Antibody Fv designs against MazF

The target is the mRNA interferase MazF from Profundicola chukchiensis.

Target sequence: MKNLFYINNLDWWVLLLPHPKIASRFDYEVYKTKTSCFPLLKGIKTENQPIRVQQISVGITKKQVQLLDIELNKLIKDLLA

Starting design, with VH and VL each numbered sequentially: VH: EVQLVESGGGLVQPGRSLRLSCTTSGFTFSNYAISWFRQAPGKGLEWVGFIRRTLSGGTAEYAAFVKGRFTISRDDSRSIAYLQMTSLKPEDTAVYYCSRGFSSDKGKHYWGQGTLVTVSS VL: DILMTQTPLSLSVTPGQPASISCKSSQSLTDEFGDSFLYWYLQKPGQSPQLLIYEASKRASGVPERFSGSGSGTDFTLKIRRVEAEDVGVYYCMQVSDKADTFGQGTKVEIK

Folding the sequences together gives this model.
């Protein structure tokens, strides 16, 4: 089952891939559109920990990454609730 | 509050089977892996196996010494994990613990009180 | 399988003195981001194991500051700055991977 989520304040789609052992840890992939093959960002997010970035496209701002960090934390919190 | 309670232990003859239950409450069971550990009398802790949460595929892994004889399963609707043990040997005599996988609770790792399995003629 | 080796297996400590326990793994427990999946537990007499340190160096909830963990790769250390009477028991390291959890042999800590 794909875990694809829309983040309204960034106009981005996020795919979350769960860690096998740590419930709050996910790999993430960010896309501009639902059908894009090219991620804007990839990395790891663990609830209540700073976002980690593995791959980032040119033009993505520091503020956008900060907003993504916040939104991923909310999303993971909701998934685990 | 988070609780795990093991049950189903007892005295059993070599070669027989036994099913242990890990009954849980106080958390969303389906979001967590469940691990089984054991400790033989006077010996150290030993991992038996675990079952992944459903979001991670719901599959199990086993320690080399128990693979093939034990099966771990989960019932998310009842919040229970099981350890089915077959072909039991005297060396399987131990207290068996279940434990919830790690979470965002930062440094909390919940274990049950254990259930004693004695394999003896 | 990942082999976990603890040293020493037994330790006698005067109250108020430091203690140090080593845990070595046959393979690196550190991922490409620098996170180490190494955990320390204390089992007090007659009790279930309790988590002291998670991810090599992070102190678990409610664990006194005298406990600290360090290390990366294949070499890890648990330190107790000043051992107290309540710290007696058996200390275990454990690795956590996507295929297995493996304990070290344990280190029995006693007060002399």
């Amino acid at each position: 089952m794909k875990n694809l989520f829309y983040i309204n304040n960034l106009d981005w789609w996020v795919l979350l891939l769960p860690h096998p052992k740590i419930a709050s840890r996910f790999d993430y992939e960010v896309y501009k559109t639902k059908t894009s093959c090219f991620p804007l960002l990839k990395g790891i997010k663990t609830e209540n920990q700073p976002i980690r970035v593995q791959q980032i496209s040119v033009g993505i701002t520091k503020k956008q990454v900060q907003l993504l960090d916040i939104e991923l934390n909310k999303l993971i919190k909701d998934l685990l609730a | 509050e988070v609780q795990l309670v093991e049950s189903g232990g007892g005295l059993v003859q070599p070669g027989r089977s036994l099913r242990l239950s890990c009954t849980t409450s106080g958390f969303t069971f389906s979001n967590y892996a469940i691990s089984w550990f054991r400790q033989a009398p006077g010996k150290g802790l030993e991992w038996v196996g675990f079952i992944r949460r459903t979001l991670s595929g719901g599959t199990a892994e086993y320690a080399a010494f128990v693979k093939g004889r034990f099966t771990i399963s989960r019932d998310d609707s009842r919040s229970i994990a099981y350890l089915q043990m077959t072909s039991l040997k005297p060396e399987d005599t131990a207290v068996y613990y279940c434990s919830r996988g790690f979470s965002s609770d930062k440094g909390k790792h919940y274990w049950g009180q254990g259930t004693l399995v004695t394999v003896s003629s | 399988d990942i082999l976990m080796t603890q040293t020493p297996l037994s330790l006698s400590v005067t109250p108020g003195q430091p203690a140090s326990i080593s845990c070595k793994s046959s393979q690196s427990l550190t991922d490409e981001f620098g996170d180490s999946f190494l955990y320390w537990y204390l089992q007090k007499p007659g009790q279930s194991p309790q988590l002291l340190i998670y991810e090599a160096s992070k102190r678990a909830s409610g664990v006194p500051e005298r406990f600290s963990g360090s290390g990366s790769g294949t070499d890890f250390t648990l330190k107790i700055r000043r051992v107290e009477a309540e710290d007696v028991g058996v200390y275990y390291c454990m690795q956590v991977s996507d295929k297995a959890d493996t304990f070290g042999q344990g280190t029995k800590v006693e007060i002399k």

All structures and binding outcomes here are computed predictions, not assay results.

Trial 1. VH p.Phe50Leu (CDR-H2), VH p.Phe102Met (CDR-H3) and VL p.Glu55Ser (CDR-L2) are together predicted to weaken binding relative to the starting design. They remove two aromatic rings and a negative charge. Neither design docks convincingly, so contacts cannot explain the difference, and the start remains the current lead.

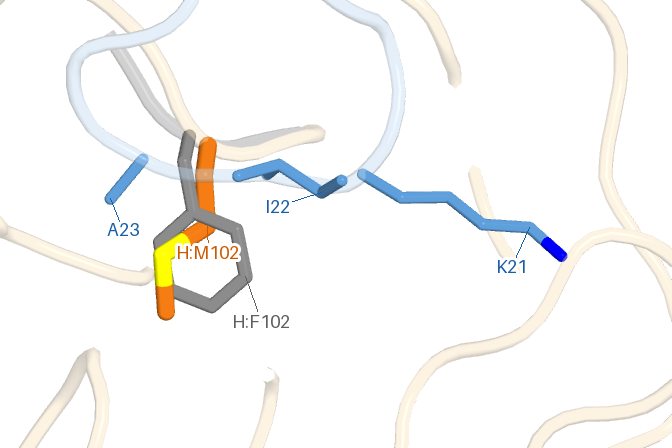
VH p.Phe102Met near target Lys21, Ile22 and Ala23, with the old binder overlaid on the new pose (old side chain gray, new orange, target blue). Dashes in these pictures mark polar contacts in a single prediction; the text follows the consensus of the predictions, so the two can differ.

Trial 2. With VH p.Ser30Asp (CDR-H1) and VL p.Ser97Thr (CDR-L3), predicted affinity is lower. One serine gives way to an acid and the other gains a methyl group, but there is no reliable pose in which to interpret either.

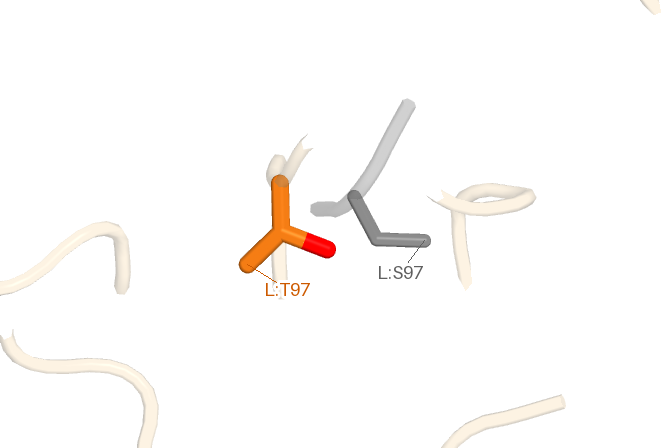
VL p.Ser97Thr, with no target residue near enough to draw.

Trial 3. Combining VH p.Arg53Lys (CDR-H2) with VH p.Ser104Leu (CDR-H3) is expected to hurt. Position 53 stays positive and position 104 turns hydrophobic, while the Fv's placement stays uncertain.

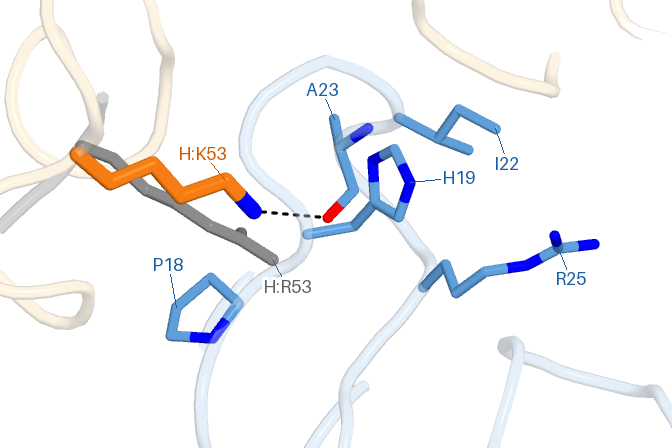
VH p.Arg53Lys near target Pro18, His19 and Arg25, with the old binder overlaid on the new pose.

Trial 4. VH p.Tyr32Ser (CDR-H1) and VH p.Ser104Asp (CDR-H3) are predicted to destabilize the complex. The pair removes a large ring and adds a negative charge, without yielding a trustworthy interface.

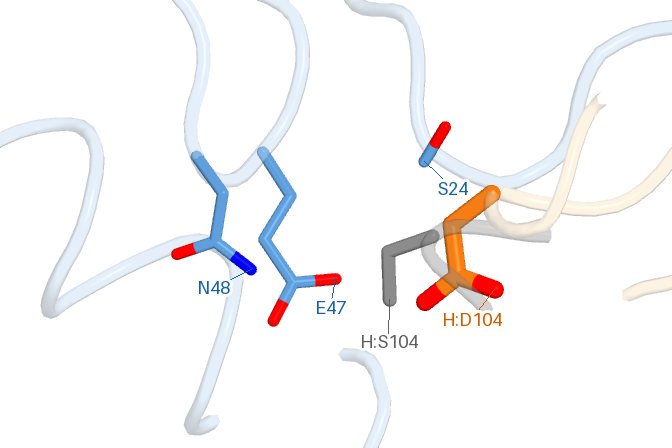
VH p.Ser104Asp near target Ser24, Glu47 and Asn48.

Trial 5. The variant with VH p.Phe102Met (CDR-H3), VL p.Asp35Glu (CDR-L1) and VL p.Asp101Glu (CDR-L3) is predicted to bind more weakly. Both acids keep their charge on a longer side chain. The docking is too uncertain to show whether that reach matters.

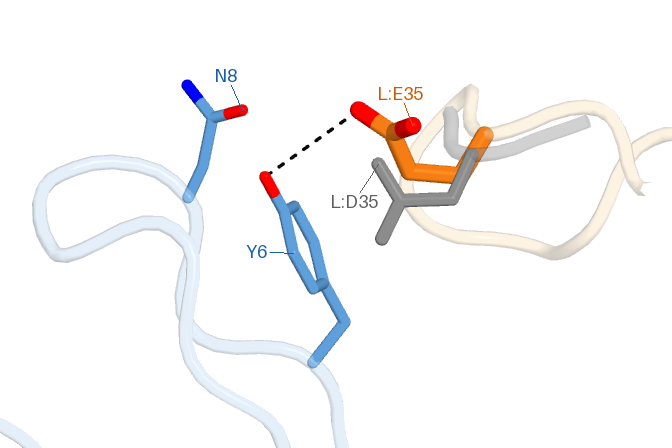
VL p.Asp35Glu near target Tyr6 and Asn8, with the old binder overlaid on the new pose.

Trial 6. VH p.Ser104Gly, p.Asp105Gly and p.Gly107Asn, all in CDR-H3, are expected to hurt. Moving glycines probably changes the shapes this loop can adopt, but no dependable contacts emerge.

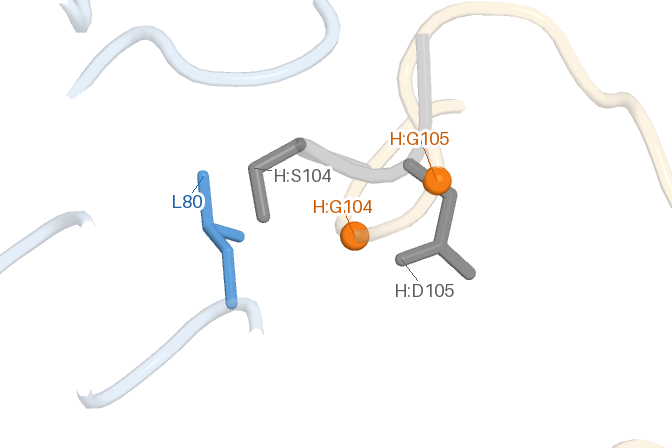
VH p.Ser104Gly and p.Asp105Gly near target Leu80, with the old binder overlaid on the new pose.

Trial 7. For VH p.Thr28Trp (CDR-H1) plus VH p.Arg52Ile (CDR-H2), predicted affinity is lower. Both replace polar side chains with hydrophobic ones, and the binding position remains unresolved.

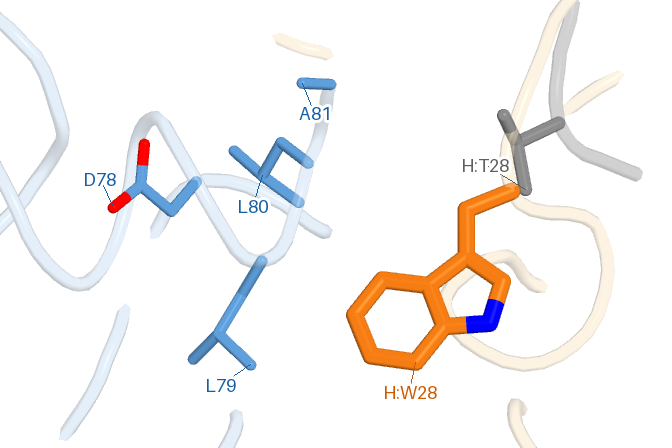
VH p.Thr28Trp near target Asp78, Leu79, Leu80 and Ala81.

Trial 8. VH p.Ser56Thr (CDR-H2) and VL p.Phe33Val (CDR-L1) are predicted to weaken binding. Valine offers less packing surface than phenylalanine, though without a credible pose the cause is unknown.

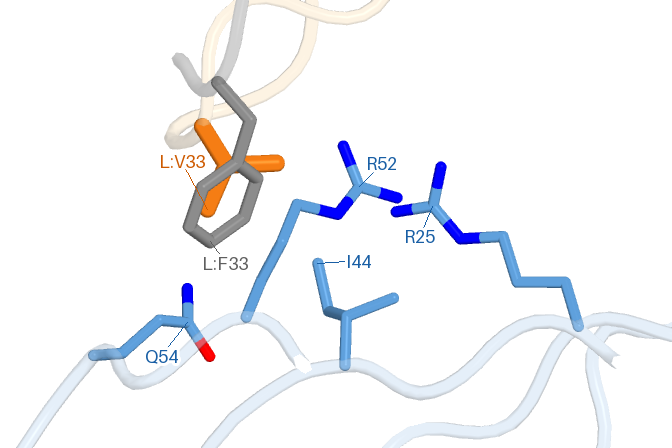
VL p.Phe33Val near target Arg25, Ile44, Arg52 and Gln54.

Trial 9. Pairing VH p.Phe50Pro (CDR-H2) with VH p.Phe102Tyr (CDR-H3) is predicted to destabilize the complex. Proline restricts the backbone and tyrosine adds a hydroxyl, but neither can be tied to a contact. The starting design is still the current lead.

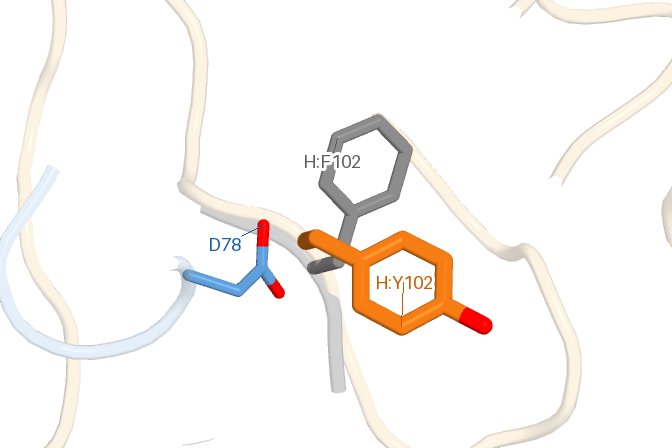
VH p.Phe102Tyr near target Asp78, with the old binder overlaid on the new pose.

Trial 10. With VH p.Arg53Gln (CDR-H2), VH p.Ser103Thr (CDR-H3) and VL p.Ala100Leu (CDR-L3), the Fv is predicted to bind much more tightly. A defined pose now appears. VH Gln53 lies against target Pro18 and hydrogen-bonds to the backbone of target His19. VH Thr103 packs against target Leu80, while VL Leu100 only grazes target Lys21. Neutral glutamine may suit this stretch, which includes target Lys21 and Arg25, better than a positive arginine or lysine, and threonine's extra methyl plausibly suits the leucine. No edit is tested alone, so the credit is shared. This variant becomes the current lead.

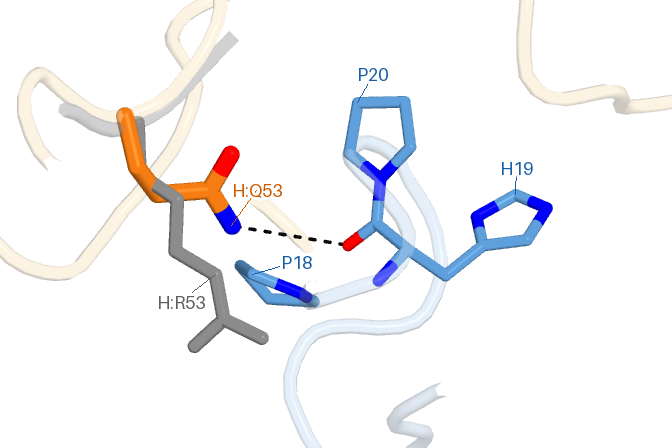
VH p.Arg53Gln near target Pro18, His19 and Pro20, with the old binder overlaid on the new pose.

Trial 11. VH p.Gly101Tyr and p.Asp105Ser, both in CDR-H3, give lower predicted affinity than the current lead. VH Gly101 only brushes target Pro20, Lys21 and Ala23, whereas tyrosine packs against Lys21. Serine removes the like-charge pairing of VH Asp105 with target Glu47, but also its hydrogen bond to target Asn48. Elsewhere, VH Phe102 loses its backbone hydrogen bond with target Lys21, and packing is lost between VH Asn31 and target Leu79 and between VL Tyr39 and target Ile22. The large ring may be pushing the target loop out of place. Neither edit is kept.

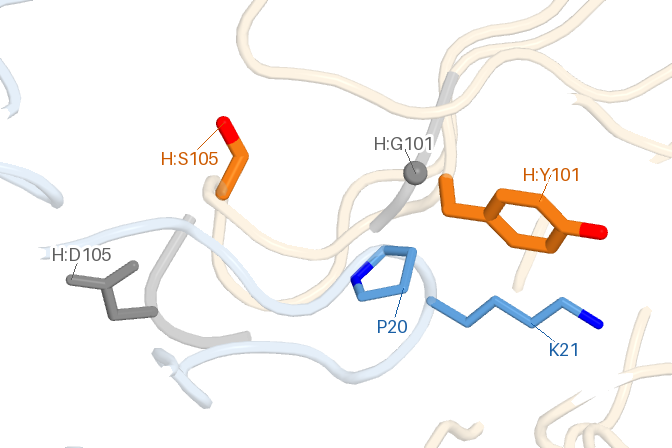
VH p.Asp105Ser and p.Gly101Tyr with target Pro20 and Lys21, the old binder overlaid on the new pose.

Trial 12. VH p.Ala33Val (CDR-H1) with VH p.Phe50Trp (CDR-H2) is expected to hurt considerably. The larger side chains keep their partners: target Pro20 for position 33, and target Pro20 and Lys21 for position 50. VH Leu55 gains contact with target Met1, but VH Asn31 stops packing against target Leu79, and VH Tyr32 loses both its packing and its hydrogen bond with target Leu80. Extra bulk around the proline may lever CDR-H1 away from the target's C-terminal helix. The current lead stands.

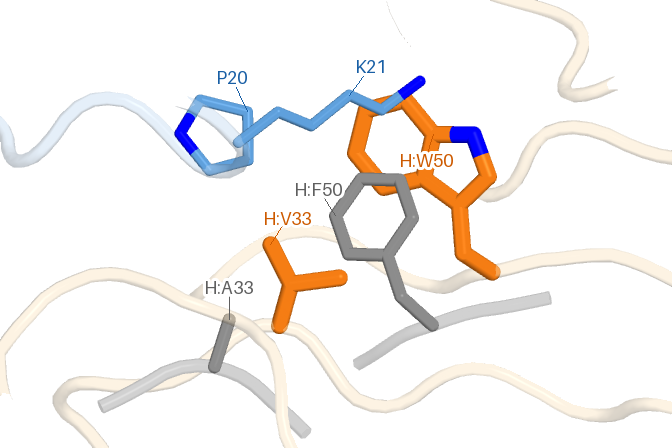
VH p.Phe50Trp and p.Ala33Val near target Pro20 and Lys21.

Trial 13. Together, VH p.Phe50Tyr and p.Leu55Phe (CDR-H2) and VL p.Asp101Gln (CDR-L3) are predicted to destabilize the complex greatly. In the current lead, VH Phe50 rests on target Pro20 and Lys21, VH Leu55 rests on target Asn3 and Pro18, and VL Asp101 packs against and forms a salt bridge with target Lys21. The variant no longer docks reliably. Crowding or the missing charge could be responsible, and all three edits are dropped.

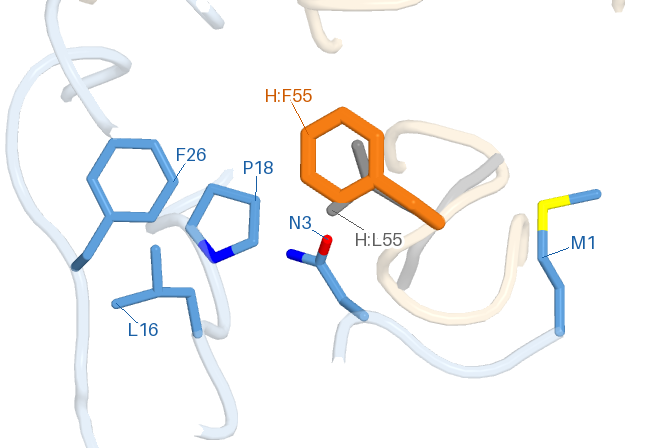
VH p.Leu55Phe near target Asn3, Leu16 and Pro18, with the variant overlaid on the earlier design's pose.

Trial 14. VH p.Ser104His and p.Lys108Val, both in CDR-H3, are predicted to strengthen binding. Like the serine before it, VH His104 hydrogen-bonds to target Ser24 through both backbone and side chain, and it also packs against target Thr46. Its ring seems to add surface while preserving polar bonding. VH position 108 has no lasting target contact before or after, so any contribution is probably indirect, and the two edits cannot be separated. Although VH Asp105 loses its hydrogen bond to target Asn48, this variant becomes the current lead.

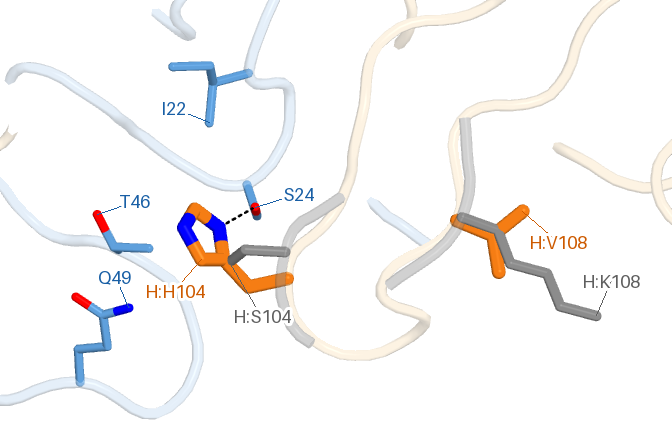
VH p.Ser104His and p.Lys108Val with target Ile22, Ser24, Thr46 and Gln49.

Trial 15. With VH p.Ser35Ala (CDR-H1) and VL p.Asp101Thr (CDR-L3), predicted affinity is far lower. VH position 35 loses a glancing contact with target Lys21, and VL Thr101 offers that lysine only a hydrogen bond in place of packing and a salt bridge. CDR-H2 gains contacts with target Met1, Pro18 and Pro20. However, VH Asn31, Ala33 and Thr103 stop packing against target Leu79, Pro20 and Leu80, respectively. Losing the lysine's counter-charge plausibly lets the Fv shift, though the VH edit may contribute. The current lead is retained.

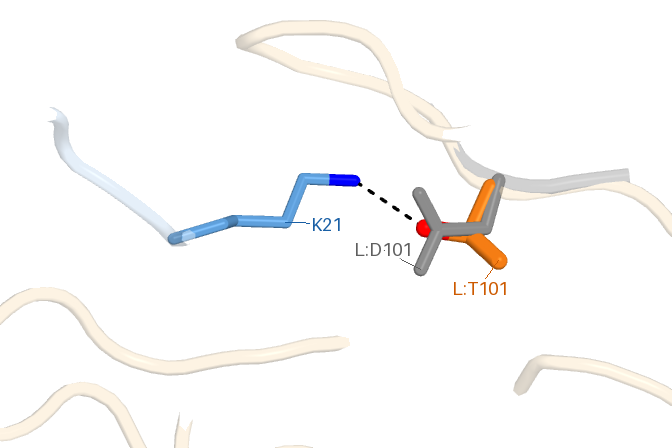
VL p.Asp101Thr near target Lys21, with the old binder overlaid on the new pose.

Trial 16. The Fv carrying VH p.Thr28Val (CDR-H1), p.Leu55Ile (CDR-H2) and p.Phe102Val (CDR-H3) is predicted to bind more weakly. Without a hydroxyl, VH Val28 cannot keep threonine's hydrogen bond to the backbone of target Ala81. VH Ile55 retains leucine's contacts with target Lys2, Asn3 and Pro18 and adds Met1. VH Val102 packs against target Ala23, but backbone pairing at this position moves from target Lys21 and Ala23 to Pro20. VH Asn31 also stops packing against target Leu79, as does VH Thr103 against target Ser24 and Leu80. A shifted CDR-H3 and a looser hold on the C-terminus may explain the result. These edits are discarded.

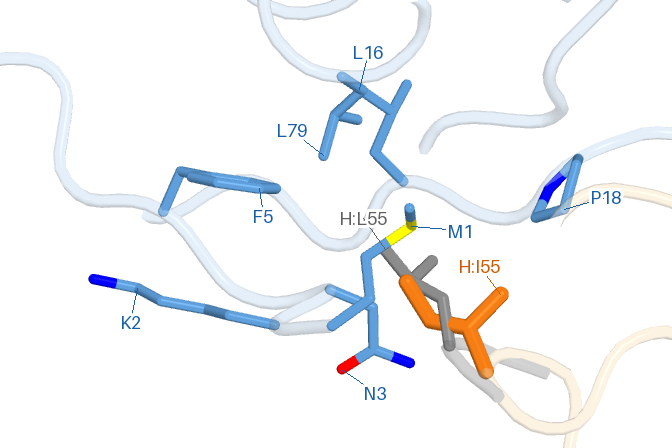
VH p.Leu55Ile near target Met1, Lys2, Asn3 and Pro18.

The best design overall comes from trial 14 and carries VH p.Arg53Gln, p.Ser103Thr, p.Ser104His and p.Lys108Val with VL p.Ala100Leu. Its predicted affinity is far higher than the start's, and its interface is modelled with moderate confidence.

Final design: VH: EVQLVESGGGLVQPGRSLRLSCTTSGFTFSNYAISWFRQAPGKGLEWVGFIRQTLSGGTAEYAAFVKGRFTISRDDSRSIAYLQMTSLKPEDTAVYYCSRGFTHDKGVHYWGQGTLVTVSS VL: DILMTQTPLSLSVTPGQPASISCKSSQSLTDEFGDSFLYWYLQKPGQSPQLLIYEASKRASGVPERFSGSGSGTDFTLKIRRVEAEDVGVYYCMQVSDKLDTFGQGTKVEIK

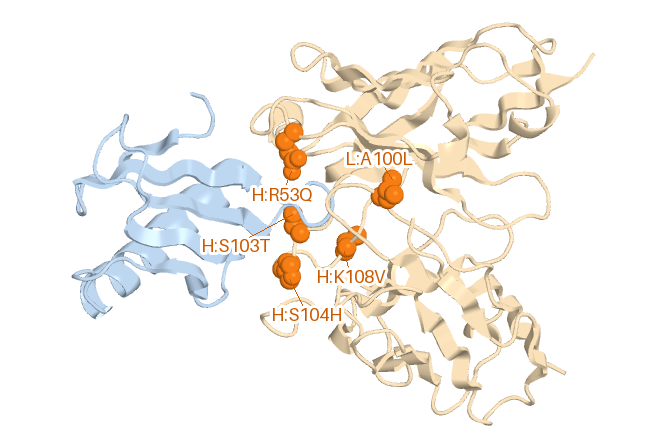
The whole final complex, with the target pale blue, the binder pale orange and side chains that differ from the start as orange spheres.

The predictions favor a close fit around target Pro18 to Ser24. That means a neutral hydrogen-bonding side chain at VH 53, small Ala33 and aromatic Phe50 of VH against target Pro20, and an acid at VL 101 for target Lys21. VH Phe102 pairs with this loop's backbone, and VH His104 provides a polar ring for target Ser24 and Thr46.

On one flank, the favored design holds target Leu79 to Ala81 through hydrogen bonds from VH Thr28, Asn31 and Tyr32 and packing by VH Asn31, Tyr32 and Thr103. Elsewhere, VL Asp31 and Asp35 supply negative charge for target Arg25, with Asp35 also reaching target Arg52. VL Phe33 covers target Ile44, Arg52 and Gln54, and VL Phe37 and Tyr39 pack against target Ile22.

The predictions disfavor added bulk at VH 33, 50 and 101, neutralizing VL Asp101, and trading contacts with the target's C-terminal helix for contact with its Met1. Because every trial combines edits, these preferences for individual positions remain inferences.